The target, ribosomal silencing factor RsfS from Saprospira, poses a problem of mixed chemistry. The site runs across helices, strands and the C-terminal tail, with carboxylates, amides and lysine lying among hydrophobic side chains. A binder has to cover the greasy parts while compensating the polar groups for the water it displaces. Here the binder is a nanobody. Every complex described is a computed model, and every binding outcome is a prediction drawn from such models, not a measurement.

Target sequence: MNKQELSQKEEKMPQLQDLLAVAVEAMQDRKAVNIVSLDLSGVDEASTNIFLICHGTSSTHINGIAKNIEKALWEQLGERPNHTEGKQGGHWRLLDYFTLVIHVFNEEKRKFYNLEGLWSDADRKEYPTL

Starting nanobody: EVQLVESGGGVVQPGGSLRLSCAASGFTFRLQFMYWYRQAAGIERELIASIGSGGTANYVDSVKGRFTISRDNSENTMYLQMNSLRAEDTGLYYCATDYSSGGRNGTVWGQGTLVTVSS

Here is the predicted structure of the unmutated complex.
């Protein structure tokens, strides 16, 4: 069954909470470091509702995290990204799912871009790891 | 409304067993990463176990081998099987999940269920 047929089954669009839950678990499954969400719903100039941020320890790890997120969102929710960035490079992956924008950095790029500081008005949550 | 309700706590002797339940409603349970925390008197809550949507479990060292977390997605219920209980396991046990809605980012908690391990 192709993706157009899946969308024609009248499945309800995934809620933002469902996208977030699946993406966070995909990060946890790959041992992503320091998983944080920034809820931007109350921030006037934001173009999306949530940033989900983590980092990996190598280019292979970063790419593995990003691929696992894409796989999980497709398999569980039938969702593909609207846009992706950083496929080459290995230092930063961006996965844009419209209401949820996912950043998988290396640690240096995470500190450099400092999205958490830039969006300090956002409601910030850290996700637990075992 | 998102709700978590724990049950199954009680008084047991050291070496005994209890099974805790966490009934969930108001969210898509099968997709959620779920947690058990415990809180002893005068101490901050500690995360002790977690379970992914597909059933992958993780534990802190102090409960590993004695506690088993599980879930039944058809019943929207998570469980904690506690075996070989020790006095140090006494405390209030909470189930929890991460939730974000309407600009609120947070952890949803149940009310807790009390476990007392005492001779």
């Amino acid at each position: 069954m192709n993706k157009q047929e899946l969308s024609q089954k009248e499945e309800k669009m995934p809620q933002l909470q469902d996208l977030l839950a699946v993406a966070v678990e995909a990060m946890q499954d790959r041992k992503a470091v320091n998983i944080v969400s920034l809820d931007l719903s109350g921030v006037d100039e934001a173009s999306t509702n949530i940033f989900l941020i983590c980092h990996g320890t190598s280019s292979t790890h970063i790419n593995g995290i990003a691929k696992n997120i894409e796989k999980a969102l497709w398999e569980q929710l039938g969702e593909r990204p609207n846009h992706t960035e950083g496929k080459q490079g290995g230092h930063w992956r961006l996965l844009d799912y419209f209401t949820l924008v996912i950043h998988v950095f290396n640690e240096e790029k995470r500190k450099f871009y400092n999205l958490e500081g830039l969006w300090s008005d956002a409601d910030r949550k850290e996700y637990p790891t075992l | 409304e998102v709700q978590l309700v724990e049950s199954g706590g009680g008084v047991v002797q050291p070496g005994g067993s209890l099974r805790l339940s966490c009934a969930a409603s108001g969210f898509t349970f099968r997709l959620q990463f779920m947690y058990w925390y415990r809180q002893a008197a005068g101490i901050e809550r500690e995360l002790i176990a977690s379970i992914g949507s597909g059933g992958t479990a993780n534990y802190v060292d102090s409960v590993k081998g004695r506690f088993t977390i599980s879930r039944d997605n058809s019943e929207n219920t998570m469980y904690l099987q506690m075996n070989s209980l020790r006095a140090e396991d006494t405390g209030l046990y909470y189930c929890a999940t991460d939730y974000s809605s309407g600009g609120r980012n947070g952890t949803v908690w149940g009310q807790g269920t009390l476990v007392t391990v005492s001779s």

Numbering is sequential along each chain and follows no antibody scheme. At the start, CDR1 lies against the target helix bearing Q17, E25 and Q28, CDR2 reaches target E25 and L130, and CDR3 spans target Q17, S37, D39 and the stretch around K125. Each variant makes its swaps in the incumbent, the best nanobody so far.

## Variant 1: N105L

N105L, in CDR3, is predicted to bind worse. The asparagine hydrogen-bonds to target S37 and D123 and rests against K125. Leucine is similar in size but has no polar side-chain atoms, so lost hydrogen bonding is the likely cost, although the variant cannot be placed reliably on the target.

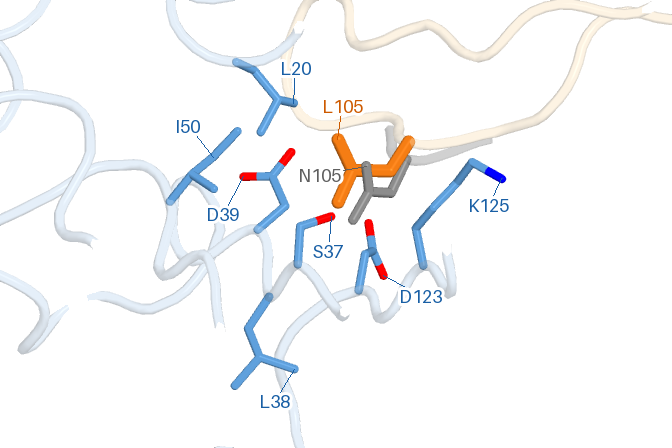
N105L near target S37, D123 and K125, with the old side chain gray, the new one orange and target residues blue. In every panel, a dashed line is a polar contact in that particular model; some don't hold up in repeat predictions, and the text doesn't count them.

## Variant 2: N105I and T107Q

With N105I and T107Q together, predicted affinity falls sharply. Isoleucine removes the same amide, while glutamine replaces a CDR3 threonine that hydrogen-bonds to target K125. No trustworthy pose emerges, and the damage cannot be divided between the swaps.

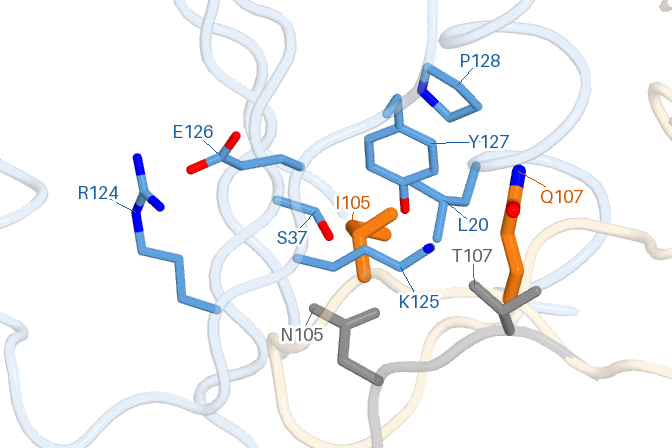
N105I and T107Q laid onto the incumbent's pose, near target S37, K125 and P128.

## Variant 3: Y35W and G103Y

Combining Y35W in CDR1 with G103Y in CDR3 gives a far poorer predicted binder. Binder Y35 hydrogen-bonds to target Q28 and lies against P128, while the glycine only grazes target D39, S41 and D123. Both swaps add bulk, so crowding is plausible at either place, but the model is too uncertain to locate it.

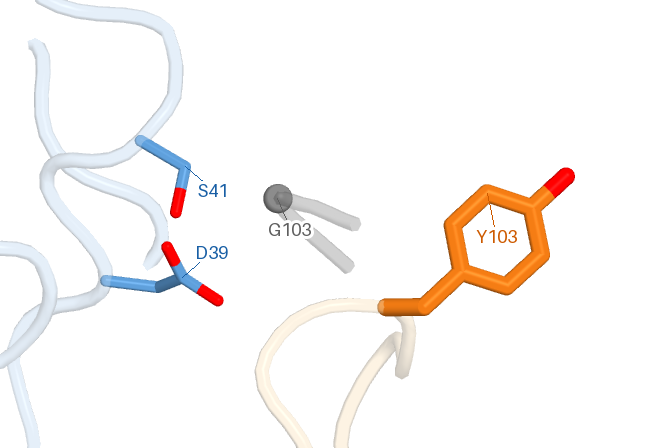
G103Y superposed on the incumbent's pose, beside target D39 and S41.

## Variant 4: F33E

F33E, in CDR1, is predicted to bind better. Phenylalanine lies against target E25 and Q28, whereas glutamate accepts a hydrogen bond from Q28. This polar stretch of helix may be a poor home for a large aromatic ring. I would not infer a taste for negative charge, given that target E25 is so close. The variant becomes the incumbent.

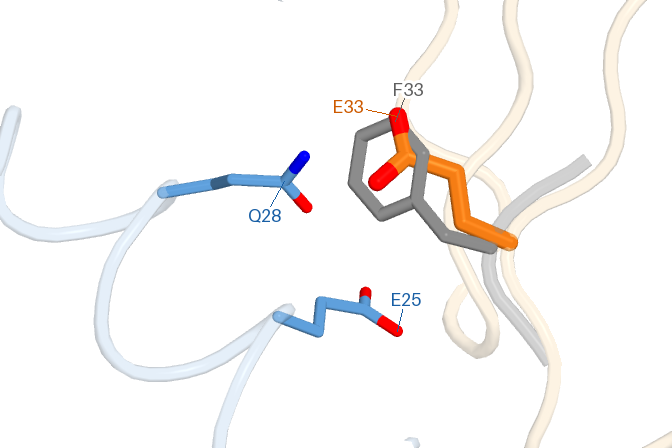
F33E beside target E25 and Q28.

## Variant 5: Y99L

The CDR3 swap Y99L is expected to hurt badly. Both side chains lean on target Q17, so the local contact explains little. Elsewhere, binder S100 loses its hydrogen bond to target D39, and binder N105 loses its bond to target S37 and its backbone bond to D123. In this background, the swap seems to shift how the loop sits.

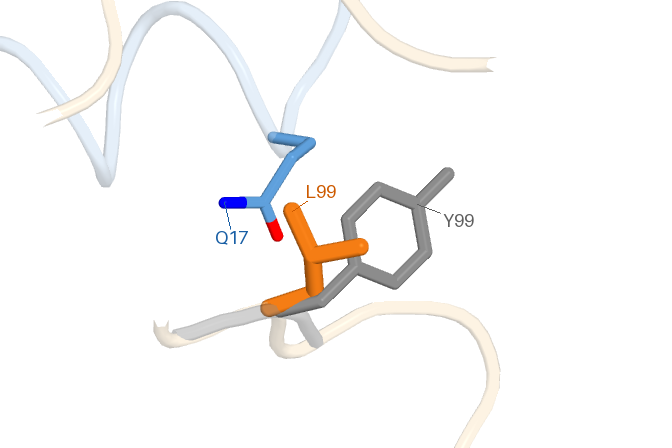
Y99L against target Q17.

## Variant 6: N58S and N105M

Pairing N58S with N105M makes predicted affinity fall steeply. Binder N58, in CDR2, touches target L130, and the shorter serine might not reach it. Methionine cannot reproduce the side-chain hydrogen bonds from binder N105 to target S37 and D123. Either loss could matter, and there is no dependable pose to consult.

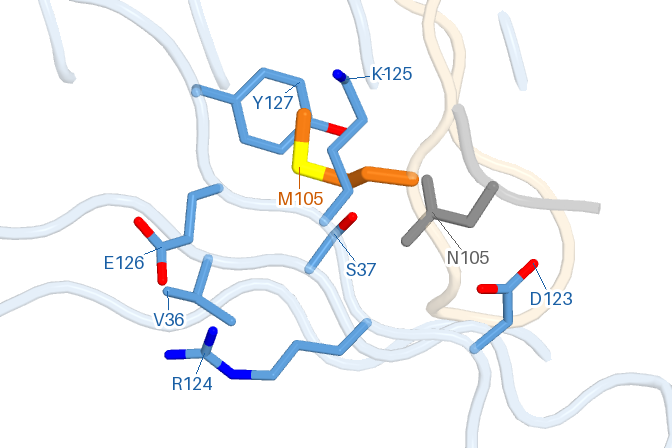
N105M overlaid on the incumbent's pose, among target S37, D123 and K125.

## Variant 7: Q32V

Q32V, in CDR1, yields a much poorer predicted binder. Glutamine hydrogen-bonds to target Q17, while the valine variant has no well-defined placement. Valine lacks the amide and branches close to the backbone, so the cost could lie in loop shape as much as in that bond.

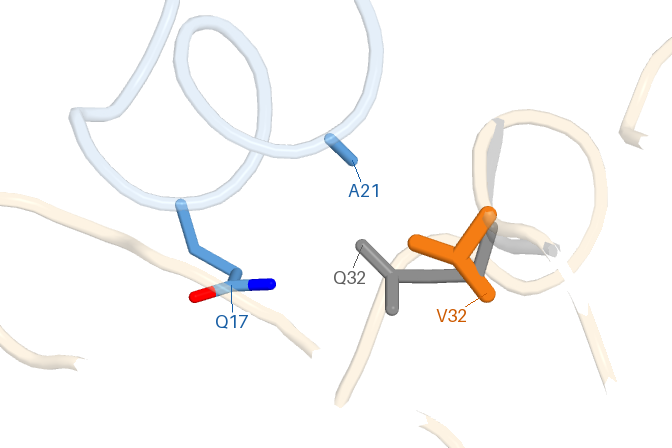
Q32V set onto the incumbent's pose, near target Q17 and A21.

## Variant 8: L31F

L31F, also in CDR1, leaves predicted affinity about the same. Leucine contacts target D18, and phenylalanine keeps that contact while reaching V22 and L77. The added hydrophobic contact brings no clear return, a reminder that touching more of the target is not necessarily a gain. The incumbent keeps its leucine.

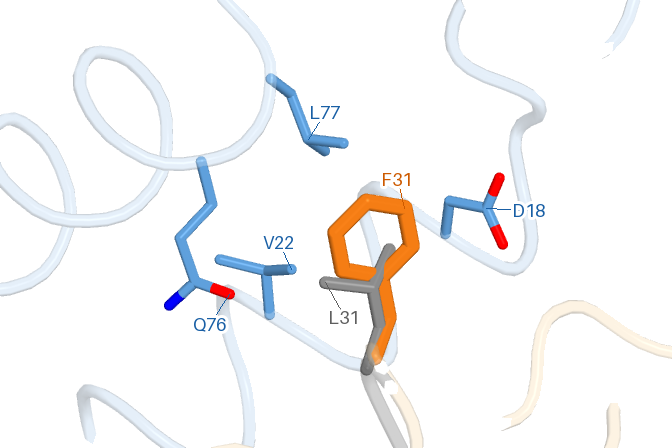
L31F with target D18, V22, Q76 and L77.

## Variant 9: N105L

N105L, now made in the incumbent carrying E33, is predicted to bind far worse. Here the asparagine hydrogen-bonds to the backbones of target S37 and D123 as well as to the S37 side chain. With leucine, the complex is again poorly defined. Covering backbone polar groups without offering them a partner is generally costly, and that may be the trouble here.

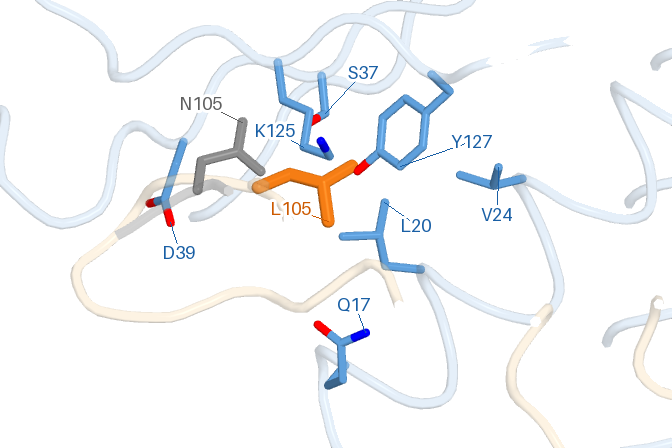
N105L laid onto the incumbent's pose, near target L20, S37, K125 and Y127.

## Variant 10: G103N

G103N is expected to hurt severely. The glycine makes only glancing contact with target D39, S41 and D123, and the variant has no reliable pose, so contacts do not explain the loss. Glycine may allow a tight approach or a backbone turn that other residues resist, which would also fit the variant containing G103Y.

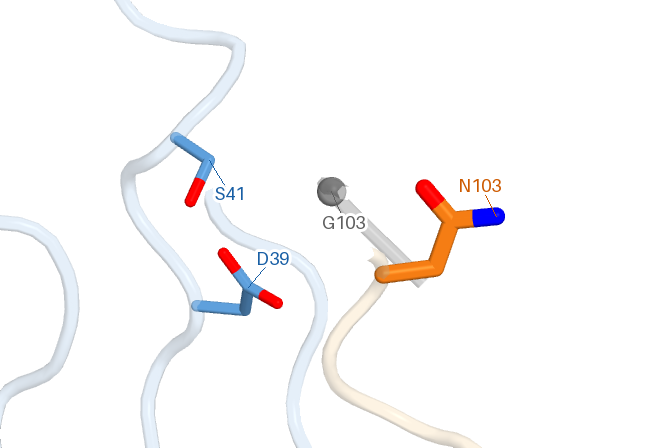
G103N superposed on the incumbent's pose, next to target D39 and S41.

## Variant 11: Q32S and S100R

Q32S and S100R together are predicted to bind much worse. The first shortens the side chain that reaches target Q17. The second puts a long cation in place of a CDR3 serine that bonds to target D39 and, through its backbone, to Q17. Arginine near aspartate sounds attractive, but no convincing complex results, and neither swap can be blamed alone.

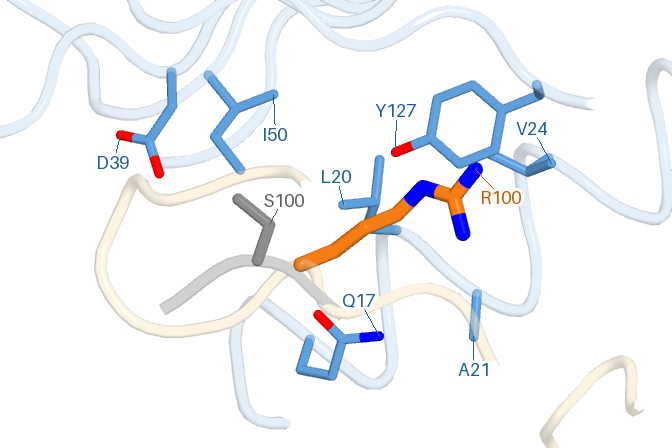
S100R overlaid on the incumbent's pose, among target Q17, D39, I50 and Y127.

## Variant 12: L31W and G52N

With L31W and G52N, predicted affinity falls a long way. Binder L31 rests on target D18, and binder G52, in CDR2, just brushes target E25. Tryptophan may exceed the room that accommodates phenylalanine, or asparagine may crowd the helix. The variant's placement is too uncertain to tell.

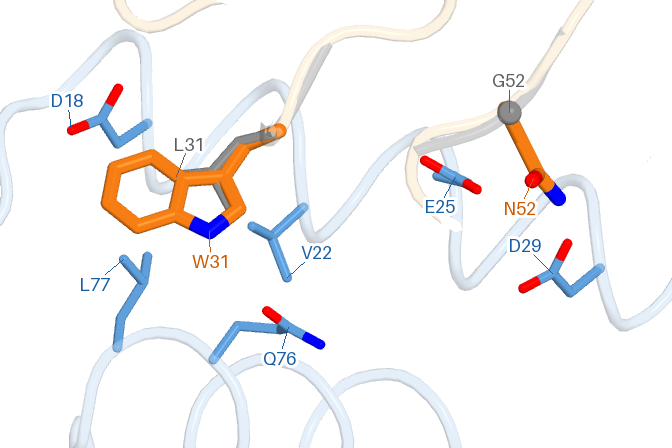
L31W and G52N set onto the incumbent's pose, near target D18, V22, E25 and D29.

## Variant 13: E33P and Y99L

E33P with Y99L makes a better predicted binder. Proline gives up the hydrogen bond to target Q28 and sits against E25, while binder Y35 regains the bond to Q28 that it has in the starting design. Leucine preserves the contact with target Q17. Binder Q32 and D98 lose their hydrogen bonds to that glutamine, and binder N105 loses its backbone bond to target D123.

This differs from variant 5 only at position 33, so proline is strongly favored over glutamate when L99 is present, perhaps because its compact, rigid ring seats CDR1 differently. Whether leucine itself now helps is untested. Both swaps pass into the new incumbent.

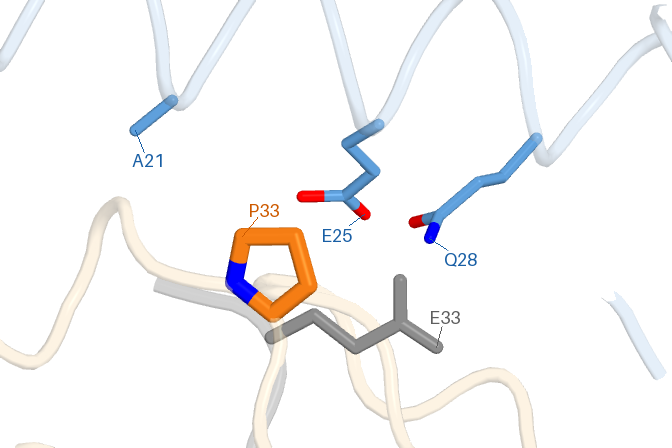
E33P beside target A21, E25 and Q28.

## Variant 14: S100Y

With S100Y, predicted affinity rises greatly. In the incumbent, the serine touches target K125 and hydrogen-bonds to Y127. Tyrosine keeps the backbone bond to target Q17 but lays its ring against L16 and I50, while binder N105 picks up a bond to target Y127. The likely benefit is that a hydrophobic patch gets covered while Y127 still has a polar partner. This variant takes over as the incumbent.

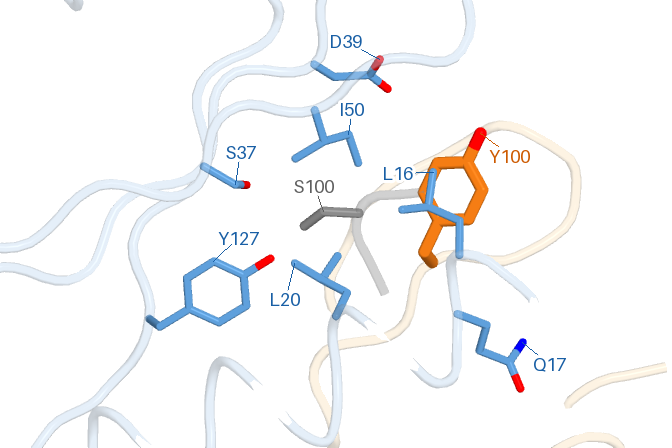
S100Y among target L16, Q17, I50 and Y127.

## Variant 15: Y35F

Y35F is predicted to bind far worse. Tyrosine hydrogen-bonds to target Q28 while lying against P128, and the phenylalanine variant cannot be positioned with confidence. Since only the hydroxyl is removed, its bond to Q28 is probably an important anchor.

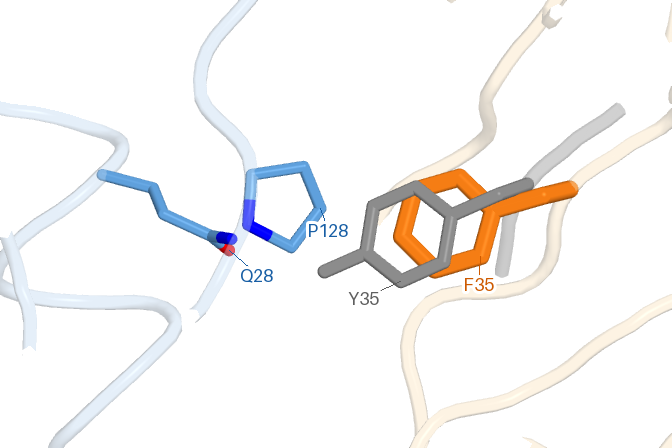
Y35F with target Q28 and P128.

## Variant 16: Y35N

Y35N gives a much poorer predicted binder. Asparagine is capable of hydrogen bonding, but it makes no bond to target Q28 and scarcely reaches P128. Polarity alone seems insufficient: tyrosine supplies both a ring to meet the proline and the length to deliver its hydroxyl.

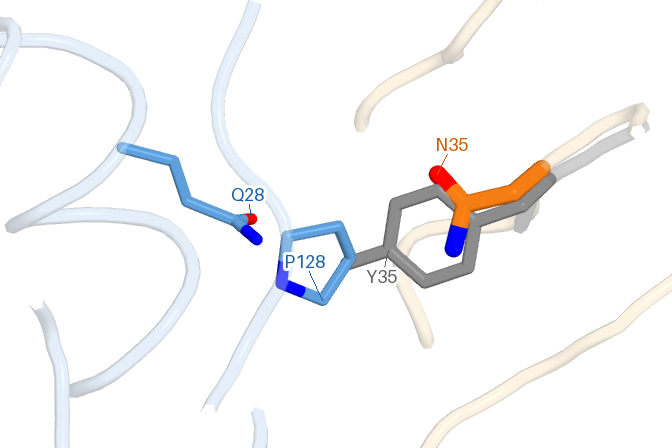
Y35N near target Q28 and P128.

## Variant 17: T107Y

T107Y is expected to hurt a great deal. Threonine's hydrogen bond to target K125 gives way to ring contact with P128, and the backbone of binder G106 gains a bond to K125. That exchange does not obviously account for so large a loss. A small polar residue may fit better beside this lysine, which also forms a salt bridge with binder D98.

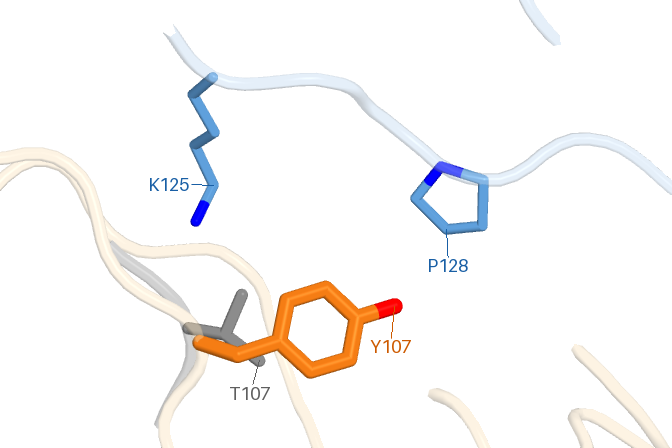
T107Y beside target K125 and P128.

## Variant 18: L31K

L31K makes predicted affinity fall markedly. Leucine lies against target D18, so one might imagine a salt bridge from lysine, but no credible pose supports it. Target V22 and L77 are also nearby, and the tolerance for phenylalanine suggests that this spot prefers a moderately sized nonpolar group to a charge.

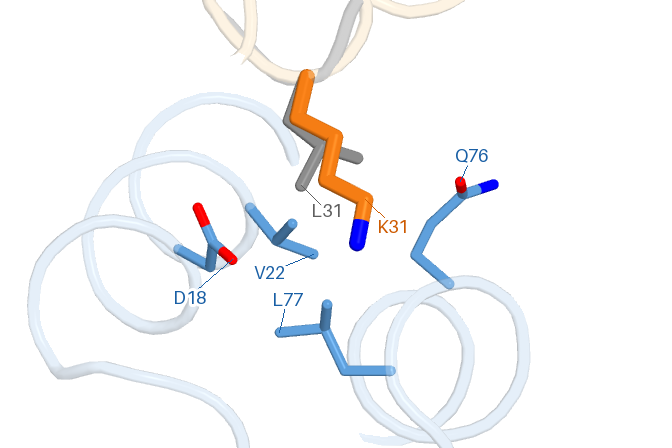
L31K laid onto the incumbent's pose, near target D18, V22, Q76 and L77.

## What this target wants

The best design is variant 14, which differs from the start by F33P, Y99L and S100Y. It is predicted to bind far better than the starting nanobody, and its interface is modelled with confidence.

Final nanobody: EVQLVESGGGVVQPGGSLRLSCAASGFTFRLQPMYWYRQAAGIERELIASIGSGGTANYVDSVKGRFTISRDNSENTMYLQMNSLRAEDTGLYYCATDLYSGGRNGTVWGQGTLVTVSS

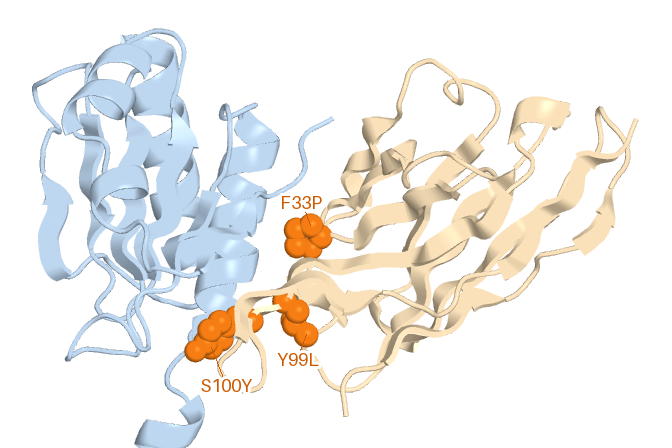
The whole final complex, with the target pale blue, the binder pale orange and the side chains that differ from the start as orange spheres.

The predictions favor two binder tyrosines with different jobs. Y100 covers target L16 and I50, while Y35 bridges target Q28 and P128 and appears to need both its ring and its hydroxyl. Against the helix, they favor proline at binder position 33, with L99 accepted in its company, and leucine or phenylalanine at 31.

Around these, the models favor short polar side chains: binder N105 for target S37 and Y127, and binder T107 for target K125. The salt bridge from binder D98 to K125, the hydrogen bonds from binder S53 to target E25, and the contacts of binder L47 and N58 with target L130 complete the interface, though no variant tests them singly.

In the binder, the predictions argue against hydrophobic replacements at 105, a large ring at 107, lysine at 31, valine at 32 and giving up the glycine at 103. They reward added bulk where it reaches the target's L16 and I50, and otherwise mostly favor keeping the polar anchors as they are.